The target is a PilZ domain-containing protein from Gammaproteobacteria.

Target sequence: MYPEQKVENRYFPRIRLSMKVDLIRRGQNIGSAVTQDLSLGGMALELEKPNLIPNDIVLLEVWIHGVVQTLRGFVIYTVKNKSGIMLIGMSKEATRAYFNFLRDMNIPLRMVLDKASH

Starting minibinder sequence: GKSSSGRKFLLSLIAPDIEYFENLLEFFGLSEEKIEEFRKDFRKKYKEIIKKNKAKKSSPFRIARELLEAMQKIFAKIIAKN

Predicted structure:
Amino acid sequence: MYPEQKVENRYFPRIRLSMKVDLIRRGQNIGSAVTQDLSLGGMALELEKPNLIPNDIVLLEVWIHGVVQTLRGFVIYTVKNKSGIMLIGMSKEATRAYFNFLRDMNIPLRMVLDKASH
Amino acid sequence: GKSSSGRKFLLSLIAPDIEYFENLLEFFGLSEEKIEEFRKDFRKKYKEIIKKNKAKKSSPFRIARELLEAMQKIFAKIIAKN
């Protein structure tokens, strides 16, 4: 029996969805990544190259309905080319776009959307 | 000073993240009462986390991570009840 290993506490449902992310640090594109899963609270990334370290803050540029949105992430871990990202404070516009994107993609937000649809 | 950069880092995360979760509660259609519940619950947890980590002399990064996780937990709890 394989021991199950928890990397971090997760409070939001996650869905496997691949989405390209451009990584920005100090105003420069430092490479790209592809999401392995994502949620309202975070993302697991497969990095093009291992350029993120724990406790970094990175900007994440994503295309949502033809518009580039800038999300902000706090790096929780990086192992080889995989990073765990906690989404942190971003503009209200970007927050709304990301929230609506997840809802429109039918990503299961059941733990947080148990109420009737809005 | 260098010691102030850790405090500045913490402040740069906390205020925007409180607003982020307040915006999410609004987008879920929750009342101002529930948003205030989030603020109240986080203020209480903030005091506990700061006191614990001051006694342990934790780094600003550890404190920031713990506060961010507390926000997510409090938010998820409020959403689950509503």

The structures and binding effects described here may be plausible, but all are computed rather than measured.

## Round 1: Gln72 to Arg

The starting design is the first reference, the design a substitution is made in and compared with. Its Gln72, on helix 3, rests against the target's Phe12 and Met86 and hydrogen-bonds to the backbone of Gly41. Changing it to Arg is predicted to diminish binding sharply, and the model can no longer place the binder reliably. Arginine is longer and positively charged, so it may not fit where glutamine's neutral amide meets the target backbone.

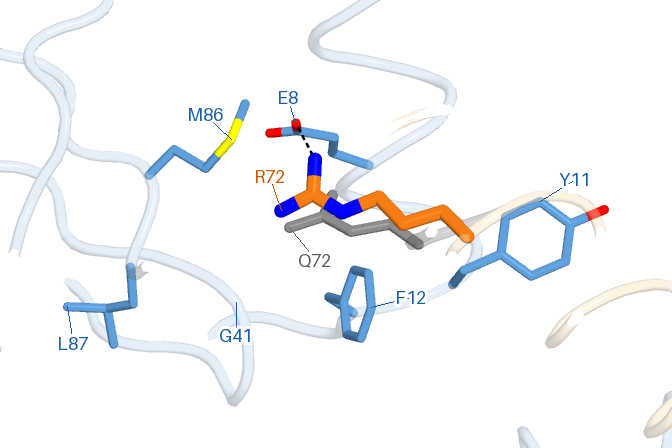
Binder Gln72 to Arg near the target's Phe12, Gly41 and Met86, with the old side chain in gray, the new one in orange and target residues in blue. Each close-up shows one of several predicted models, with close polar atoms joined by dashes; some don't hold up in repeat predictions, and the text doesn't count them.

## Round 2: Asn23 to Glu

On binder helix 1, Asn23 lies against the target's Lys92. With Glu in its place, predicted binding diminishes greatly, and no trustworthy bound arrangement emerges. A negative charge beside a lysine looks attractive on paper, and the contacts do not explain the loss. One possibility is that it competes with the binder's Glu26, which already forms a salt bridge with Lys92.

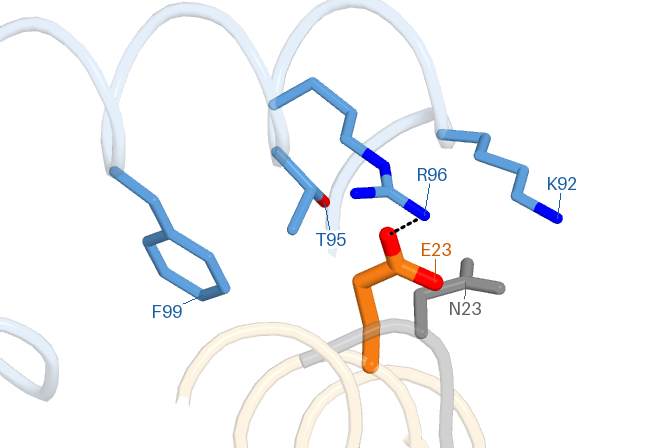
Binder Asn23 to Glu, with the target's Lys92, Thr95, Arg96 and Phe99.

## Round 3: Ala76 to Phe

Ala76, on binder helix 3, touches the target's Tyr11 with its small methyl group. The substitution to Phe is predicted to diminish binding severely. The modelled complex is too uncertain to show new contacts, but the helix probably sits too close to the target here to make room for a ring.

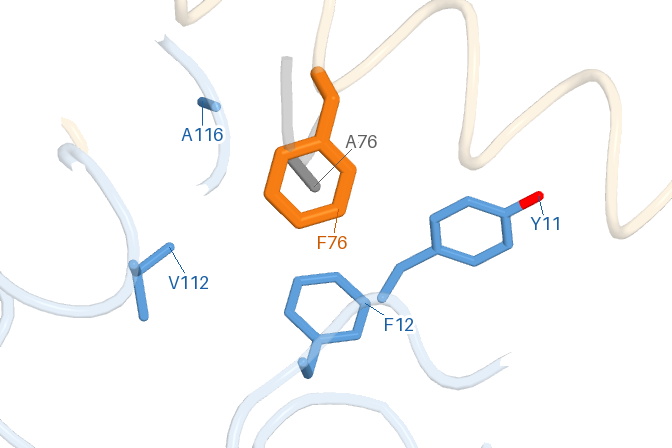
Binder Ala76 to Phe, with the target's Tyr11, Phe12 and Val112.

## Round 4: Arg65 to Leu

Arg65 reaches from binder helix 3 to lie along the target's Phe74 and Ile76. Replacing it with Leu is predicted to diminish binding. The leucine only grazes Phe74, Ile76 and Met86, although the binder's Tyr20 picks up a contact with the target's Ile88. A hydrophobic residue might seem to suit these neighbors, but arginine's long chain apparently covers a distance that leucine cannot.

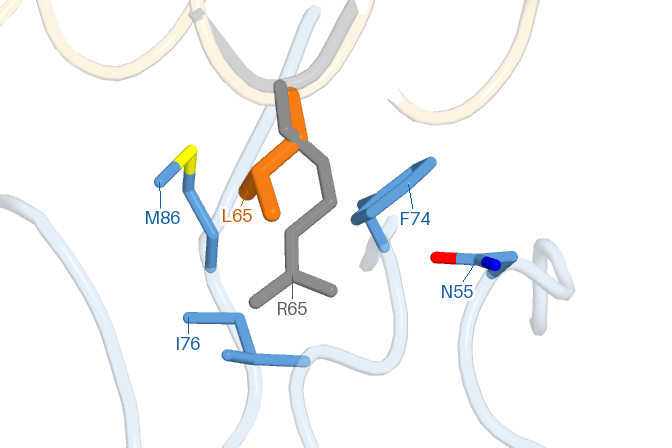
Binder Arg65 to Leu, with the target's Asn55, Phe74, Ile76 and Met86.

## Round 5: Gln72 to Val

Here the binder's Gln72, with its hydrogen bond to the target's Gly41 and its contacts with Phe12 and Met86, becomes Val. The prediction is for greatly diminished binding, with no dependable placement of the binder. Valine is short and has no side-chain group for hydrogen bonding. Taken with the Arg result, this suggests that the site needs both glutamine's length and its amide.

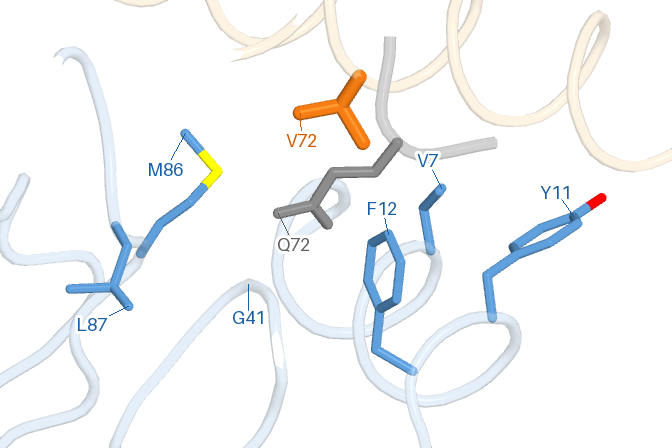
Binder Gln72 to Val, with the target's Tyr11, Phe12, Gly41 and Met86.

## Round 6: Phe27 to Thr

Phe27, on binder helix 1, spreads across a target helix, meeting Lys92, Thr95, Arg96 and Phe99. Thr at this position is predicted to diminish binding. Only the contact with Phe99 survives. Threonine is small and partly polar, so it likely leaves much of this surface uncovered, and its branching close to the backbone is a poor match for a helix.

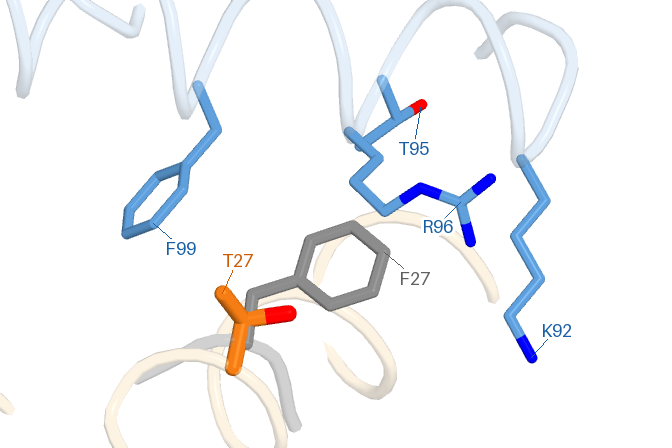
Binder Phe27 to Thr, with the target's Lys92, Thr95, Arg96 and Phe99.

## Round 7: Leu30 to Ile

Leu30 sits in a binder loop and has no lasting contact with the target. Swapping it for its isomer Ile diminishes predicted binding. Isoleucine also stays clear of the target, while the binder's Arg65 gains a hydrogen bond to the backbone of the target's Ile76. These contacts do not account for the decline, though the different branching may disturb the binder's own fold.

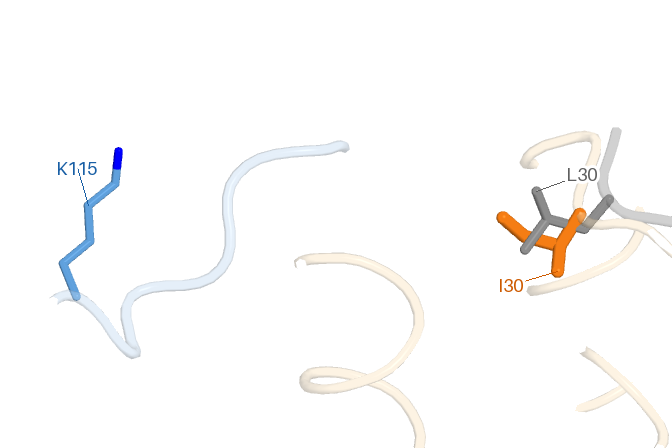
Binder Leu30 to Ile, with the target's Lys115.

## Round 8: Phe27 to Leu

The binder's Phe27, whose ring meets the target's Lys92, Thr95, Arg96 and Phe99, now becomes Leu. This is predicted to boost binding, and the design becomes the new reference.

Leucine gives up Lys92 but keeps the rest of the patch. It seems to supply the hydrophobic reach that threonine lacks, and may fit more easily than a rigid ring. The binder's Arg65 also gains a hydrogen bond to the target's Ile76 backbone, but the same bond accompanies a decline in round 7, so it is unlikely to be the whole explanation.

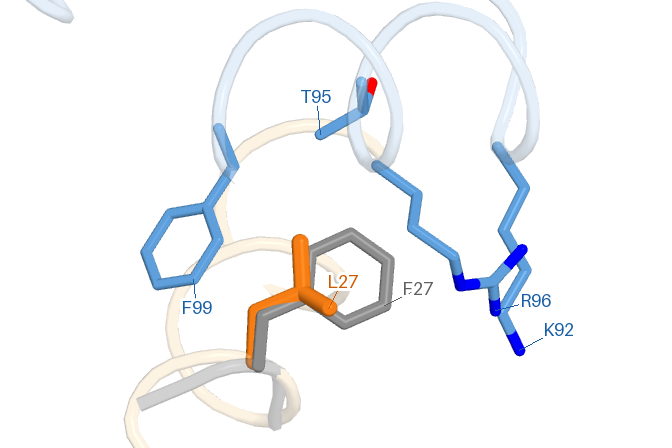
Binder Phe27 to Leu, with the target's Lys92, Thr95, Arg96 and Phe99.

## Round 9: Ala76 to Tyr

In the new reference, the binder's Ala76 still touches the target's Tyr11. Putting Tyr there is predicted to diminish binding by a wide margin. The tyrosine keeps the Tyr11 contact and also reaches the target's Met111, so touching more of the target is no guarantee of improvement. As with Phe, a bulky ring probably keeps helix 3 from settling into place.

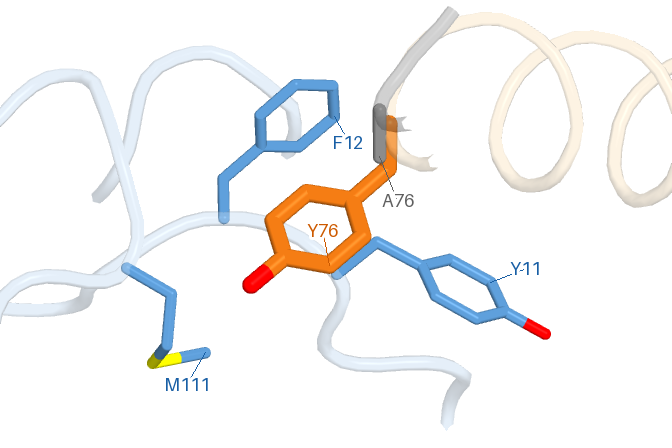
Binder Ala76 to Tyr, with the target's Tyr11, Phe12 and Met111.

## Round 10: Phe28 to Leu

Phe28, on binder helix 1, nestles among the target's Leu40, Phe99 and Leu109. When it becomes Leu, binding is predicted to diminish steeply. Leucine holds on to Phe99 but loses Leu40 and Leu109, which suggests that the full ring is needed to span this hydrophobic cluster. The same exchange is favorable just one position earlier, so the best size depends on the local surface.

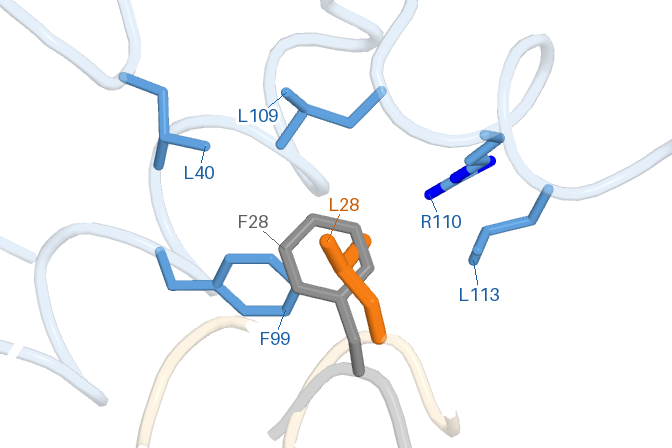
Binder Phe28 to Leu, with the target's Leu40, Phe99 and Leu109.

## Round 11: Asp17 to Ser

Asp17, on binder helix 1, leans on the target's Ile88 and hydrogen-bonds to the backbone of Gly89. The substitution to Ser brings a predicted boost in binding. This design, which also carries Leu27, takes over as the reference.

Serine stays against Ile88, and a backbone-to-backbone hydrogen bond with that residue replaces the bond to Gly89. The binder's Asn23 also gains contact with the target's Thr95. A smaller, uncharged side chain may let the helix approach the target strand more closely, without the cost of burying a charge beside an isoleucine.

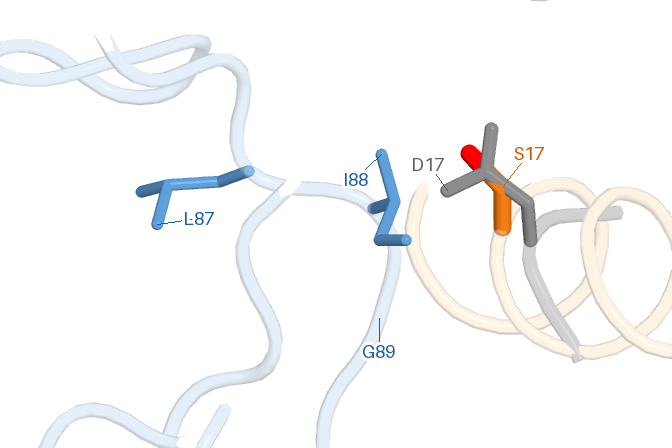
Binder Asp17 to Ser, with the target's Leu87, Ile88 and Gly89.

## Round 12: Glu48 to Lys

Glu48 lies on binder helix 2 and makes no persistent contact with the target. Reversing its charge with Lys leaves predicted binding essentially unchanged, and the reference stays as it is. The lysine does not engage the target either, so the position is probably too far from the interface for its charge to matter much.

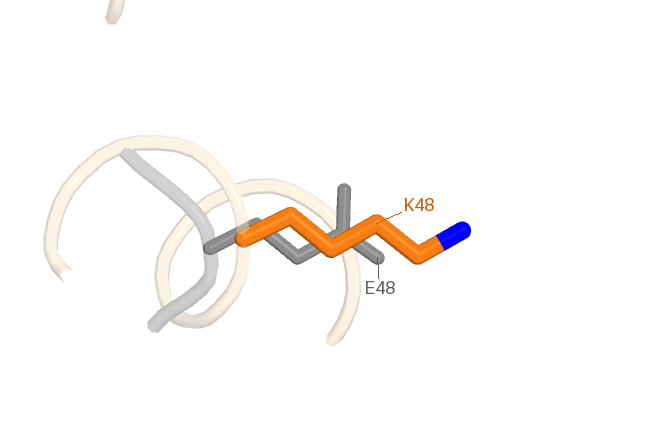
Binder Glu48 to Lys, with no target residue near enough to be drawn.

## Round 13: Glu26 to Lys

Glu26, on binder helix 1, forms a salt bridge with the target's Lys92. Turning it into Lys is predicted neither to boost nor to diminish binding appreciably, and the reference keeps Glu. The salt bridge disappears with no new contact in its place. Such pairs often contribute little when exposed to water, and a flexible lysine may simply turn away from the like charge.

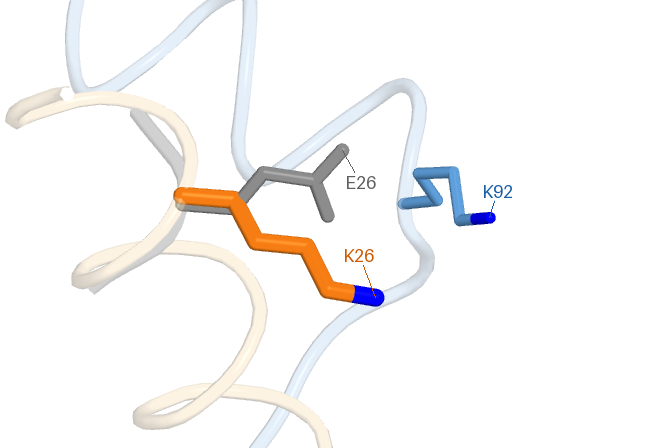
Binder Glu26 to Lys, with the target's Lys92.

## Round 14: Phe21 to Tyr

Phe21, on binder helix 1, sits against the target's Phe12. Changing it to Tyr adds a hydroxyl and has little predicted effect on binding, so the substitution is not carried forward. The ring still meets Phe12, and the binder's Ser17 gains a hydrogen bond to the target's Ile88 backbone. The aromatic contact seems to be what counts, with the hydroxyl merely tolerated.

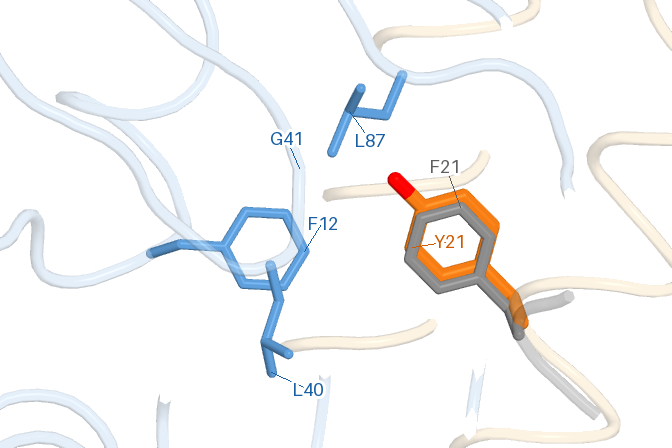
Binder Phe21 to Tyr, with the target's Phe12, Leu40, Gly41 and Leu87.

## Round 15: Leu13 to Lys

Leu13, on binder helix 1, covers a hydrophobic patch formed by the target's Ile57, Phe74 and Ile88. With Lys here, binding is predicted to diminish. The lysine keeps only Ile57, and the binder's Arg65 loses a hydrogen bond to the target's Asn55. A charged tip prefers water, which likely draws the side chain away from the surface that leucine buries.

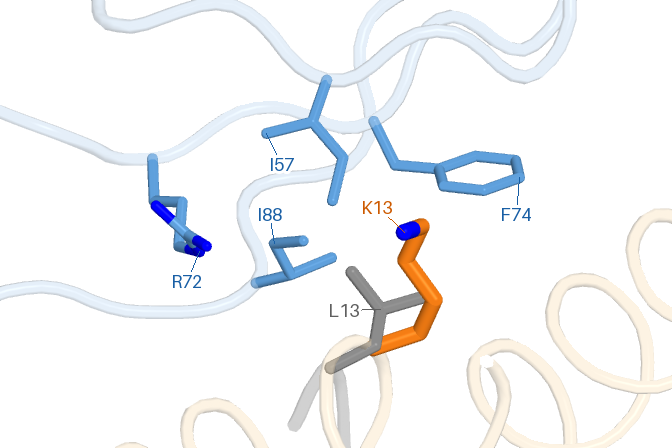
Binder Leu13 to Lys, with the target's Ile57, Arg72, Phe74 and Ile88.

## Round 16: Ser12 to Ala

Ser12, on binder helix 1, just brushes the target's Arg72. For Ala, predicted binding is about level with the reference, which is retained. Alanine makes the same faint contact, so the serine hydroxyl appears dispensable. Elsewhere, the binder's Glu69 now touches and hydrogen-bonds to the target's Tyr11, without a clear benefit.

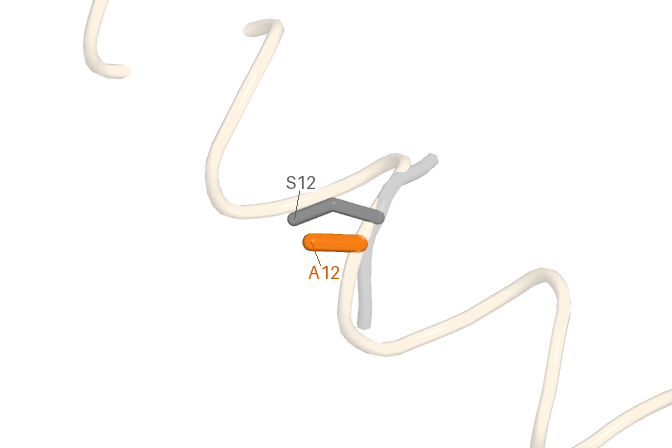
Binder Ser12 to Ala, with no target residue close enough to appear.

## The final design

The best design overall is the reference from round 11, which carries Phe27 to Leu and Asp17 to Ser. Together they are predicted to boost binding greatly over the start, and the interface is modelled with confidence.

Final sequence: GKSSSGRKFLLSLIAPSIEYFENLLELFGLSEEKIEEFRKDFRKKYKEIIKKNKAKKSSPFRIARELLEAMQKIFAKIIAKN

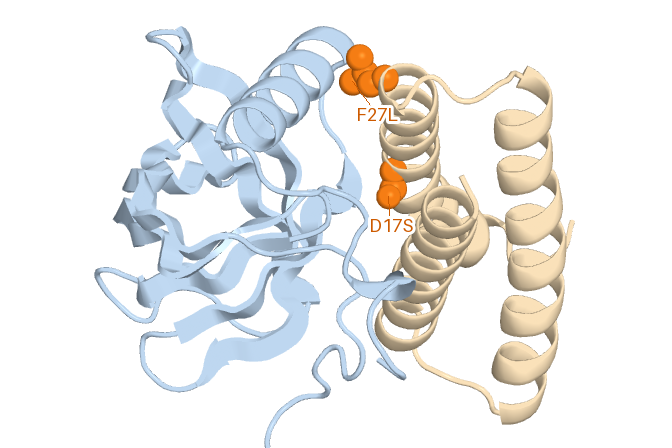
The final complex, with the target in pale blue, the binder in pale orange and the side chains that differ from the start as orange spheres.

## What this target wants

The predictions favor a binder that meets the target through helices 1 and 3, with side chains sized to each site. On helix 1, they favor Leu13 over the target's Ile57, Phe74 and Ile88, a small neutral Ser17 against Ile88, and an aromatic ring at position 21 against Phe12. The surface around the target's Phe99 suits a medium hydrophobic residue at binder position 27 and a full Phe ring at 28.

On helix 3, the predictions favor the long Arg65, which hydrogen-bonds to the target's Asn55 and the Ile76 backbone, Gln72 for its bond to Gly41, and a small Ala76 against Tyr11. The binder's Tyr20, Leu24 and Leu68 also line the interface, as do its last few residues near the target's Arg110 and Leu113, though none of these is varied here.

The binder substitutions to avoid, by these predictions, are Lys at 13, Glu at 23, Thr at 27, Leu at 28 or 65, Ile at 30, Arg or Val at 72, and aromatic rings at 76. Positions 12, 26 and 48 look more forgiving. Modelled binding appears to depend more on hydrophobic fit and hydrogen bonds to the target backbone than on pairing charges.